# Antibody Fv replacements against a Mesorhizobium GFA family protein

Target, a GFA family protein from Mesorhizobium or one domain of it: MAHDPIDTLGKATRHNMLVKAECSCGNVRYCRSADLMMVYGGGADPLKLKFDCSRCKPQITITLLEVHPEHLPKRLMIHKPMKIDGKIHWTTERFRG

Starting Fv: VH: DVQLQESGPSLVKPSQTLSLTCSVTGDSVTEGDWSWIRKFPGNRLEYMGYVSYDGITYYNPSLKSRISITRDTSKNQYYLDLNSVTTEDTATYYCANGTLDYWGQGTLVTVSA VL: DIVLTQSPATLSVTPGNSVSLSCRASQSIYEGLHWYQQKSHESPRLLIKYADMLASGIPSRFSGSGSGTDFTLSINSVETEDFGMYFCQQGTNLPYTFGGGTKLEIK

In silico complex, binder last:
Amino acid sequence: MAHDPIDTLGKATRHNMLVKAECSCGNVRYCRSADLMMVYGGGADPLKLKFDCSRCKPQITITLLEVHPEHLPKRLMIHKPMKIDGKIHWTTERFRG
Amino acid sequence: DVQLQESGPSLVKPSQTLSLTCSVTGDSVTEGDWSWIRKFPGNRLEYMGYVSYDGITYYNPSLKSRISITRDTSKNQYYLDLNSVTTEDTATYYCANGTLDYWGQGTLVTVSA
Amino acid sequence: DIVLTQSPATLSVTPGNSVSLSCRASQSIYEGLHWYQQKSHESPRLLIKYADMLASGIPSRFSGSGSGTDFTLSINSVETEDFGMYFCQQGTNLPYTFGGGTKLEIK
């Protein structure tokens, strides 16, 4: 019986999940839960994270994904937040698992 | 498995440029971030900076404009240049991947007249 | 820069006993604290990532705890191969910073 909701970044990280953010303008970004956890905290709800799309001011749909190589894009790019001087900067890297 | 190996001179004179090479196998320098870290006598570790997969760099402000990290994607190598060294730059230098879970063996560089 | 303060600087222990090492951050780093072991003439070896997650290949006698500013590395039933230096490292803010280290030595 699976009655254990993944409602924190800490739980998502233990399950090695990705956070997919989909902008109404069609932009899609993938993040590792662990990378988000180091910036937002393990107690944060991944579905309530705020992602920027400054041009569109859009509705963002957030989805948690298990890593299944067959179901992910072949060359998936991961967006990673890093704090520099108290500000969050985003970098990109290829997903490796 | 990812492997990193540092190479370069073990002795550099003050005011010269310290230049090191990190050779990467089992991974591509065009993917992810690639770091330099150094360990001073007395066991103090200092993160020096990285070069990212797209060529963007980050440098520790403590090193200001003295540091340069570059890469050669055709050789799968990345490099550290540290200008105007003093004896205070004597340390063991490590290359590492962006998440710091793979490290080279380290190379001791002594700055001495 | 975020300062990581490790205590004690040196910890003497008889093999078979358990120990705890402390790392305190100057500001909240959430779960972004990692632990490394470094023995003489070796590179650092990742032990614990994200405060409490055991790295691949690390014995289960190692464990980590904490979040925010106070972190602990625990070694249950210390073995002779565990003696050496231990460093904490924060990965939340650039530049990444390391603690000053704890030397674990035989009593």

The site spans helical target residues, including A34, D35, M37 and M38, strand residues, including M82, I84 and H89 through R94, and loop residues such as R96. Binder residues are marked HC (heavy chain) or LC (light chain), and numbering is sequential along each chain. All structures and binding effects are computed, not measured, and may be mistaken. Each trial is compared with the baseline, the best design up to that point.

## HC S28W, HC E31Q, LC E31G and LC T92K

This variant is less likely to bind than the starting design, by the model, and cannot be placed reliably. In the baseline, HC E31 in CDR-H1 forms salt bridges with target R94 and R96, and LC E31 in CDR-L1 packs against target M37. Losing the first residue's charge and the second's side chain may both contribute.

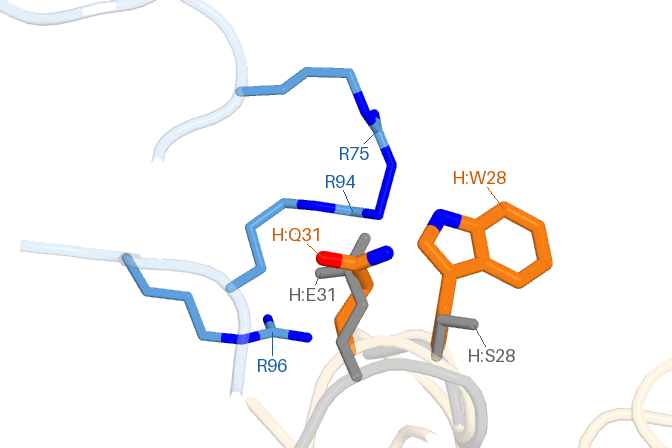
HC E31Q and S28W are overlaid on the earlier pose near target R75, R94 and R96, with old side chains gray, new ones orange and target residues blue. Here and below, any dashes link polar atoms that lie close in one sampled model; a bond that most other predictions lack is treated as absent in the text.

## HC E31F, LC Y30H, LC M53L and LC L94N

With these four replacements, predicted binding is reduced and the pose is uncertain. Phenylalanine cannot keep the HC E31 salt bridges. LC Y30 lies against target V39, Y40 and G41, and LC L94 in CDR-L3 against target M82 and I84, a greasy patch that probably suits asparagine poorly.

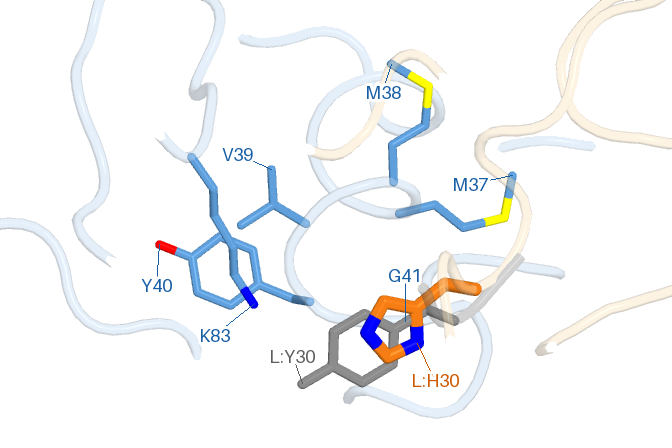
LC Y30H is shown with target M37 through G41 and K83.

## HC D27E and LC E31D

The pair is predicted to impair binding, and no dependable pose emerges. Both replacements preserve charge but alter reach. HC D27 pairs with target R96, while LC E31 hydrogen-bonds to the backbone of target G42, which a shorter aspartate might not reach.

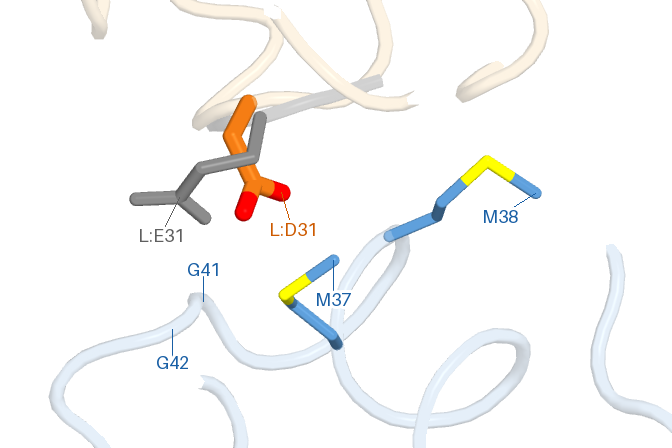
LC E31D is overlaid on the earlier pose near target M37, M38, G41 and G42.

## LC Y30L, LC D52S, LC N93E and LC L94Y

This combination ranks lower, with its placement unresolved. Serine cannot reproduce the salt bridge from LC D52 in CDR-L2 to target R14, and leucine removes the LC Y30 ring. The residues contacting target M82, K83 and I84 also change, so the cause is unclear.

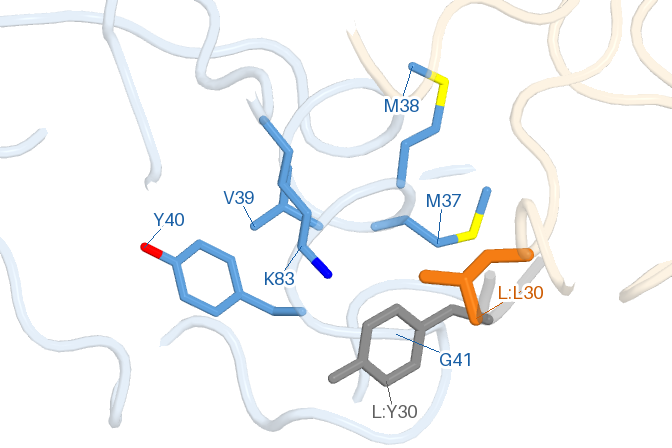
LC Y30L is shown with target M37 through G41 and K83.

## HC D27S, HC Y50F, HC Y58D and LC Y50H

Predicted binding is reduced, and the model settles on no pose. Serine removes the acid paired with target R96, and histidine offers less hydrophobic surface where LC Y50 covers target A34, M37 and M38. Either could matter, whereas the two HC tyrosines only graze the target in the baseline.

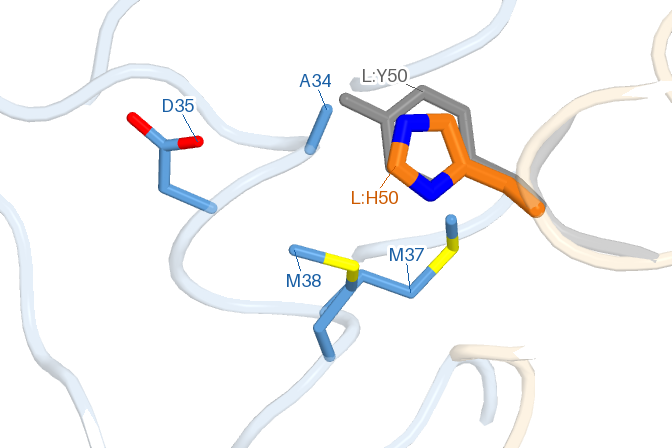
LC Y50H is overlaid on the earlier pose near target A34, D35, M37 and M38.

## HC Y50F, HC Y53H and LC I29V

These replacements are predicted to improve binding greatly, and the variant becomes the baseline. The pose shifts. In CDR-H2, HC F50 packs against target M82, where the tyrosine only brushed target T91. HC H53 contacts target T91 and T92 instead of M77, T92 and E93, while LC V29 makes no steady contact.

HC D33 in CDR-H1 leaves the like charge of target E93 and hydrogen-bonds to target T91, and HC I56 meets target H89. Relieved repulsion and new packing plausibly outweigh the lost salt bridge from HC E31 to target R94.

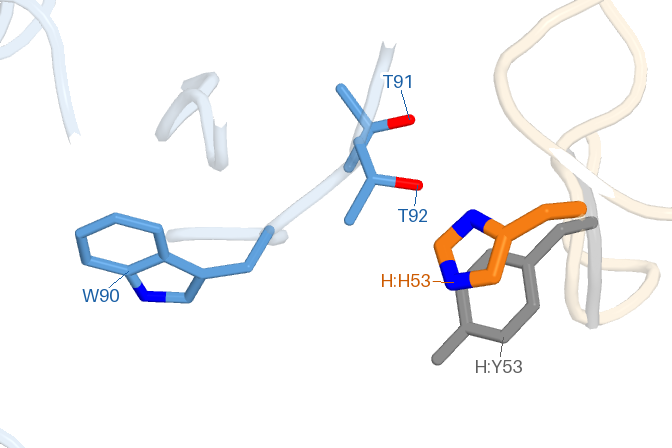
HC Y53H is shown near target W90, T91 and T92, with the old binder overlaid on the new pose.

## HC E31V, HC I56F and HC N97T

Predicted binding is essentially unchanged, so the baseline stays. HC V31 trades a salt bridge with target R75 for packing against target M77. HC F56 adds target I84 to its H89 contact, and HC D101 gains a salt bridge with target R96. Gains and losses may cancel.

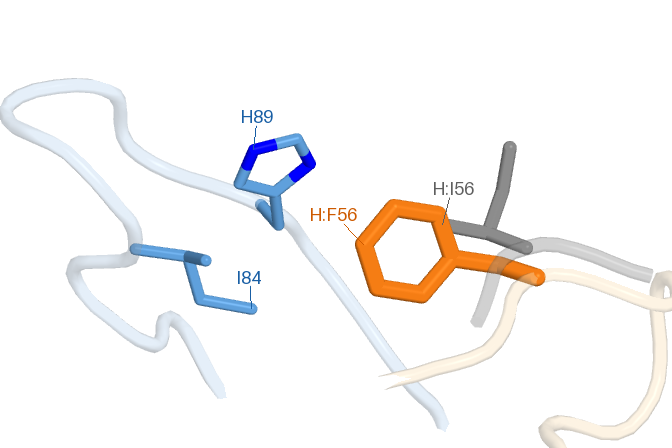
HC I56F is shown with target I84 and H89.

## HC D27E, HC T99P, LC L94Y and LC Y96F

The variant is more likely to bind, by the model, and all four replacements carry forward. LC F96 packs against target M82, which the tyrosine scarcely reached, although HC F50 loses that contact. LC Y94 retains target M82 and I84, suggesting that aromatic rings suit this hydrophobic patch.

HC E27 keeps the salt bridge to target R96 but not R75, and HC P99 in CDR-H3 still rests against target E93. HC D27E and LC L94Y both appear in earlier, lower-ranked variants, so those outcomes do not rule them out.

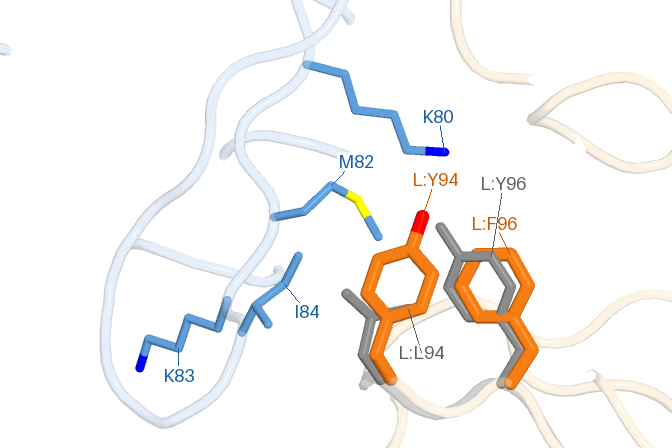
LC L94Y and Y96F are shown with target K80, M82, K83 and I84.

## HC D33L and LC G32S

This pair ranks far lower and leaves the pose undefined. Leucine cannot make the HC D33 hydrogen bond to target T91, a plausible cause. Serine also adds a side chain at LC 32, close to target M38, and could crowd the interface.

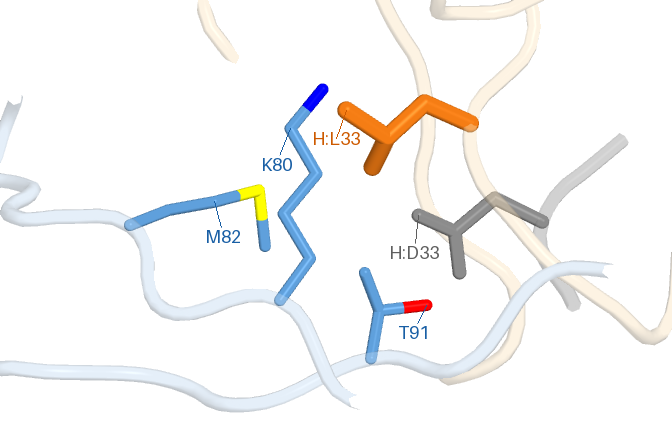
HC D33L is shown with target K80, M82 and T91.

## HC F50G, LC Y50W and LC Y94F

Predicted binding is sharply reduced, with no credible placement. Glycine removes the HC ring lying against target I84. LC Y50 now contacts target R32, A34, D35 and M38 and hydrogen-bonds to D35, an arrangement that bulkier tryptophan may disrupt. LC 94 loses its hydroxyl as well.

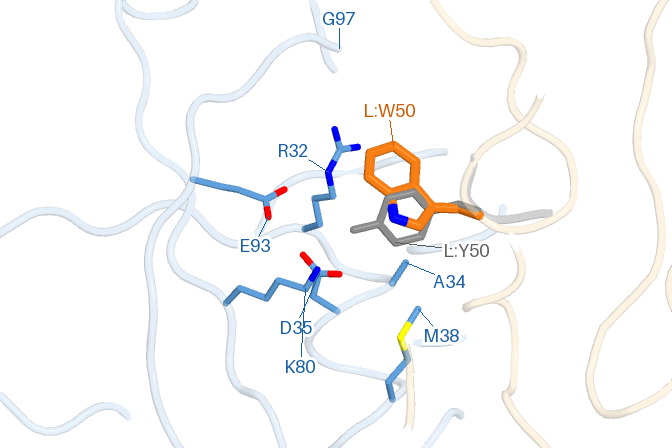
LC Y50W is overlaid on the earlier pose near target R32, A34, D35, M38, K80, E93 and G97.

## HC E27Q, HC F50Q and HC Y102T

Together these are predicted to impair binding severely. HC Q27 touches target R96 without a salt bridge, HC T102 loses the tyrosine's packing against that arginine, and HC Q50 gives up target I84. The pose shifts, and HC D33 gains a salt bridge with target K80 but again approaches target E93. Weaker anchoring and renewed repulsion probably contribute.

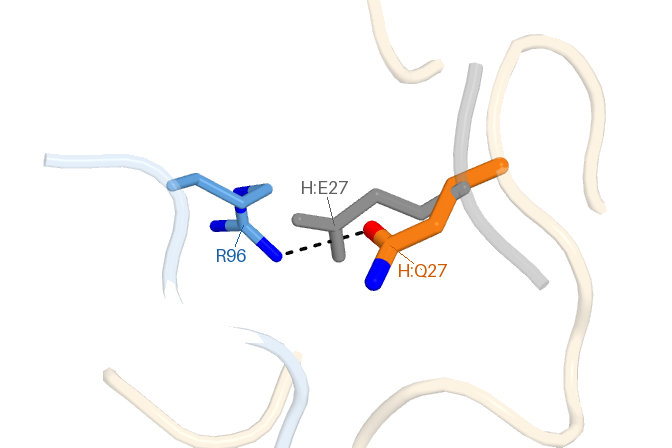
HC E27Q is shown near target R96, with the old binder overlaid on the new pose.

## HC I56S and LC T92K

Predicted binding is improved, and this variant becomes the baseline. The smaller HC S56 largely withdraws from target H89, while nearby HC S52 gains a hydrogen bond to it, perhaps because there is more room. LC K92 in CDR-L3 packs against target M38 as threonine did, so its contacts reveal no clear advantage.

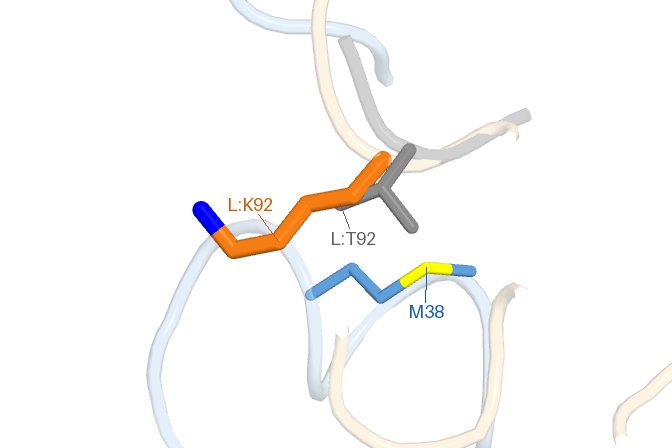
LC T92K is shown with target M38.

## HC P99I and LC Y94D

By the model, this variant is much less likely to bind, and its pose is unreliable. Aspartate puts a charge where LC Y94 covers hydrophobic target M82 and I84, which is probably costly. Replacing proline may also reshape CDR-H3 beside target E93.

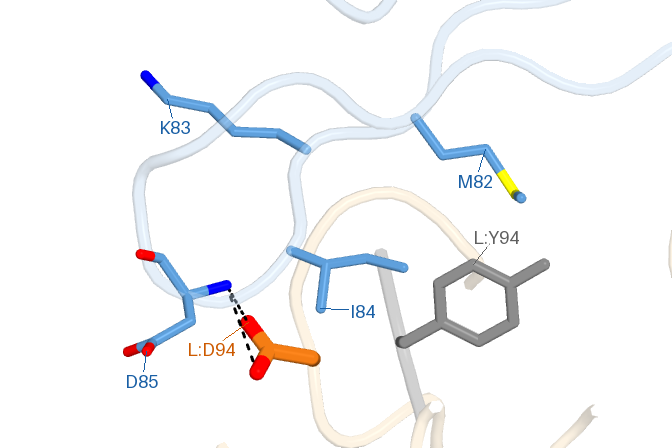
LC Y94D is shown with target M82, K83, I84 and D85.

## HC F50Y, HC P99S, LC M53D and LC Y94L

The combination ranks far lower and cannot be positioned with confidence. Two reversions alter the rings facing target I84, restoring a hydroxyl at HC 50 and leucine at LC 94. HC 99 loses proline's rigidity, and a charge replaces LC M53 against target N16. Their effects cannot be separated.

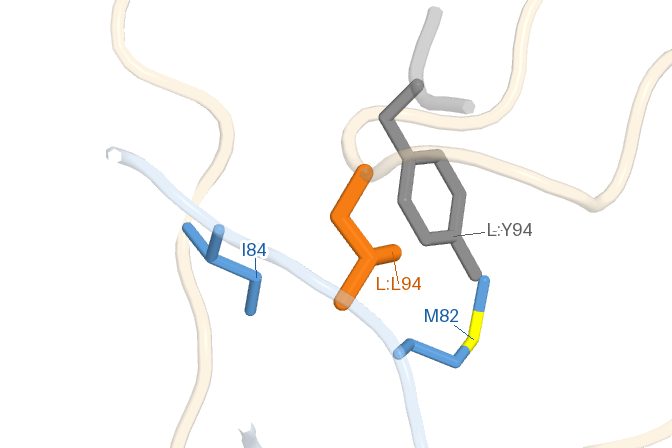
LC Y94L is shown with target M82 and I84.

## HC S52D, HC Y102W and LC M53E

Predicted binding is greatly reduced. HC D52 loses serine's hydrogen bond to target H89, and HC W102 packs against target R96 without tyrosine's hydrogen bond. LC E53 leaves target N16, and LC E31 loses target T13. The missing hydrogen bonds may explain part of the drop.

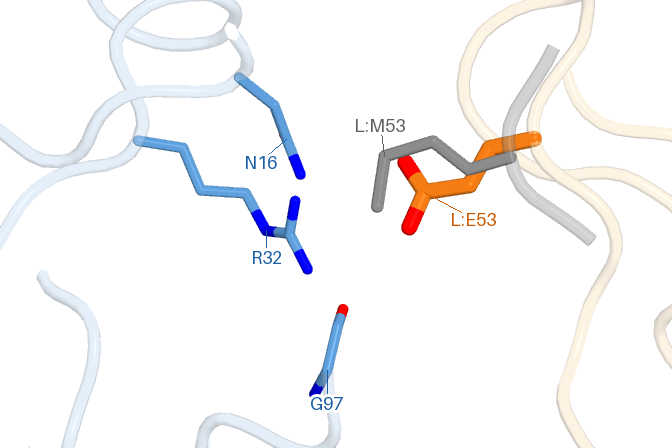
LC M53E is shown with target N16, R32 and G97.

## Final design and target preferences

The best design is the baseline set by HC I56S and LC T92K: VH: DVQLQESGPSLVKPSQTLSLTCSVTGESVTEGDWSWIRKFPGNRLEYMGFVSHDGSTYYNPSLKSRISITRDTSKNQYYLDLNSVTTEDTATYYCANGPLDYWGQGTLVTVSA VL: DIVLTQSPATLSVTPGNSVSLSCRASQSVYEGLHWYQQKSHESPRLLIKYADMLASGIPSRFSGSGSGTDFTLSINSVETEDFGMYFCQQGKNYPFTFGGGTKLEIK

It also carries HC D27E, Y50F, Y53H and T99P, and LC I29V, L94Y and Y96F. It ranks far above the start, with a moderately confident predicted interface.

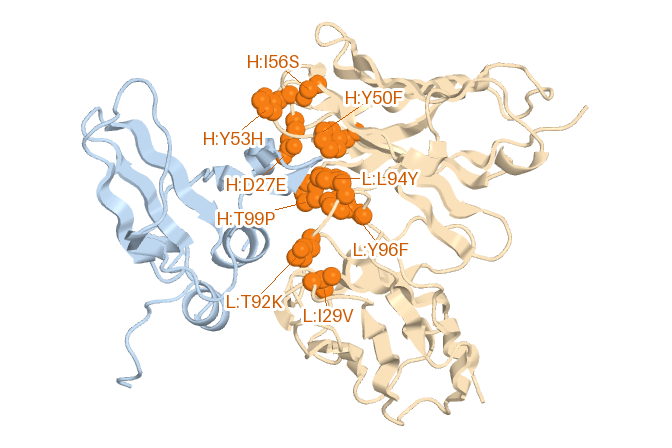
The final complex is shown with the target pale blue, the binder pale orange and side chains that differ from the start as orange spheres.

Every trial combines replacements, so preferences at single positions are inferences. The predictions favor aromatic cover of target M82 and I84 by HC F50, HC Y58, LC Y94 and LC F96. At target H89 and T91, they favor small hydrogen-bonding side chains, HC D33 and S52, with serine at HC 56. Target R96 appears to want an acid at HC 27 and tyrosine at HC 102, and proline at HC 99 fits beside target E93.

On the helical side, the predictions favor LC Y50 hydrogen-bonding to target D35, with LC Y30, E31 and K92 packing around target M37 and M38. They argue against polar or charged substitutes for the rings on the M82 and I84 patch, acids at LC 53 or crowding target E93, and tryptophan in place of the hydrogen-bonding tyrosines.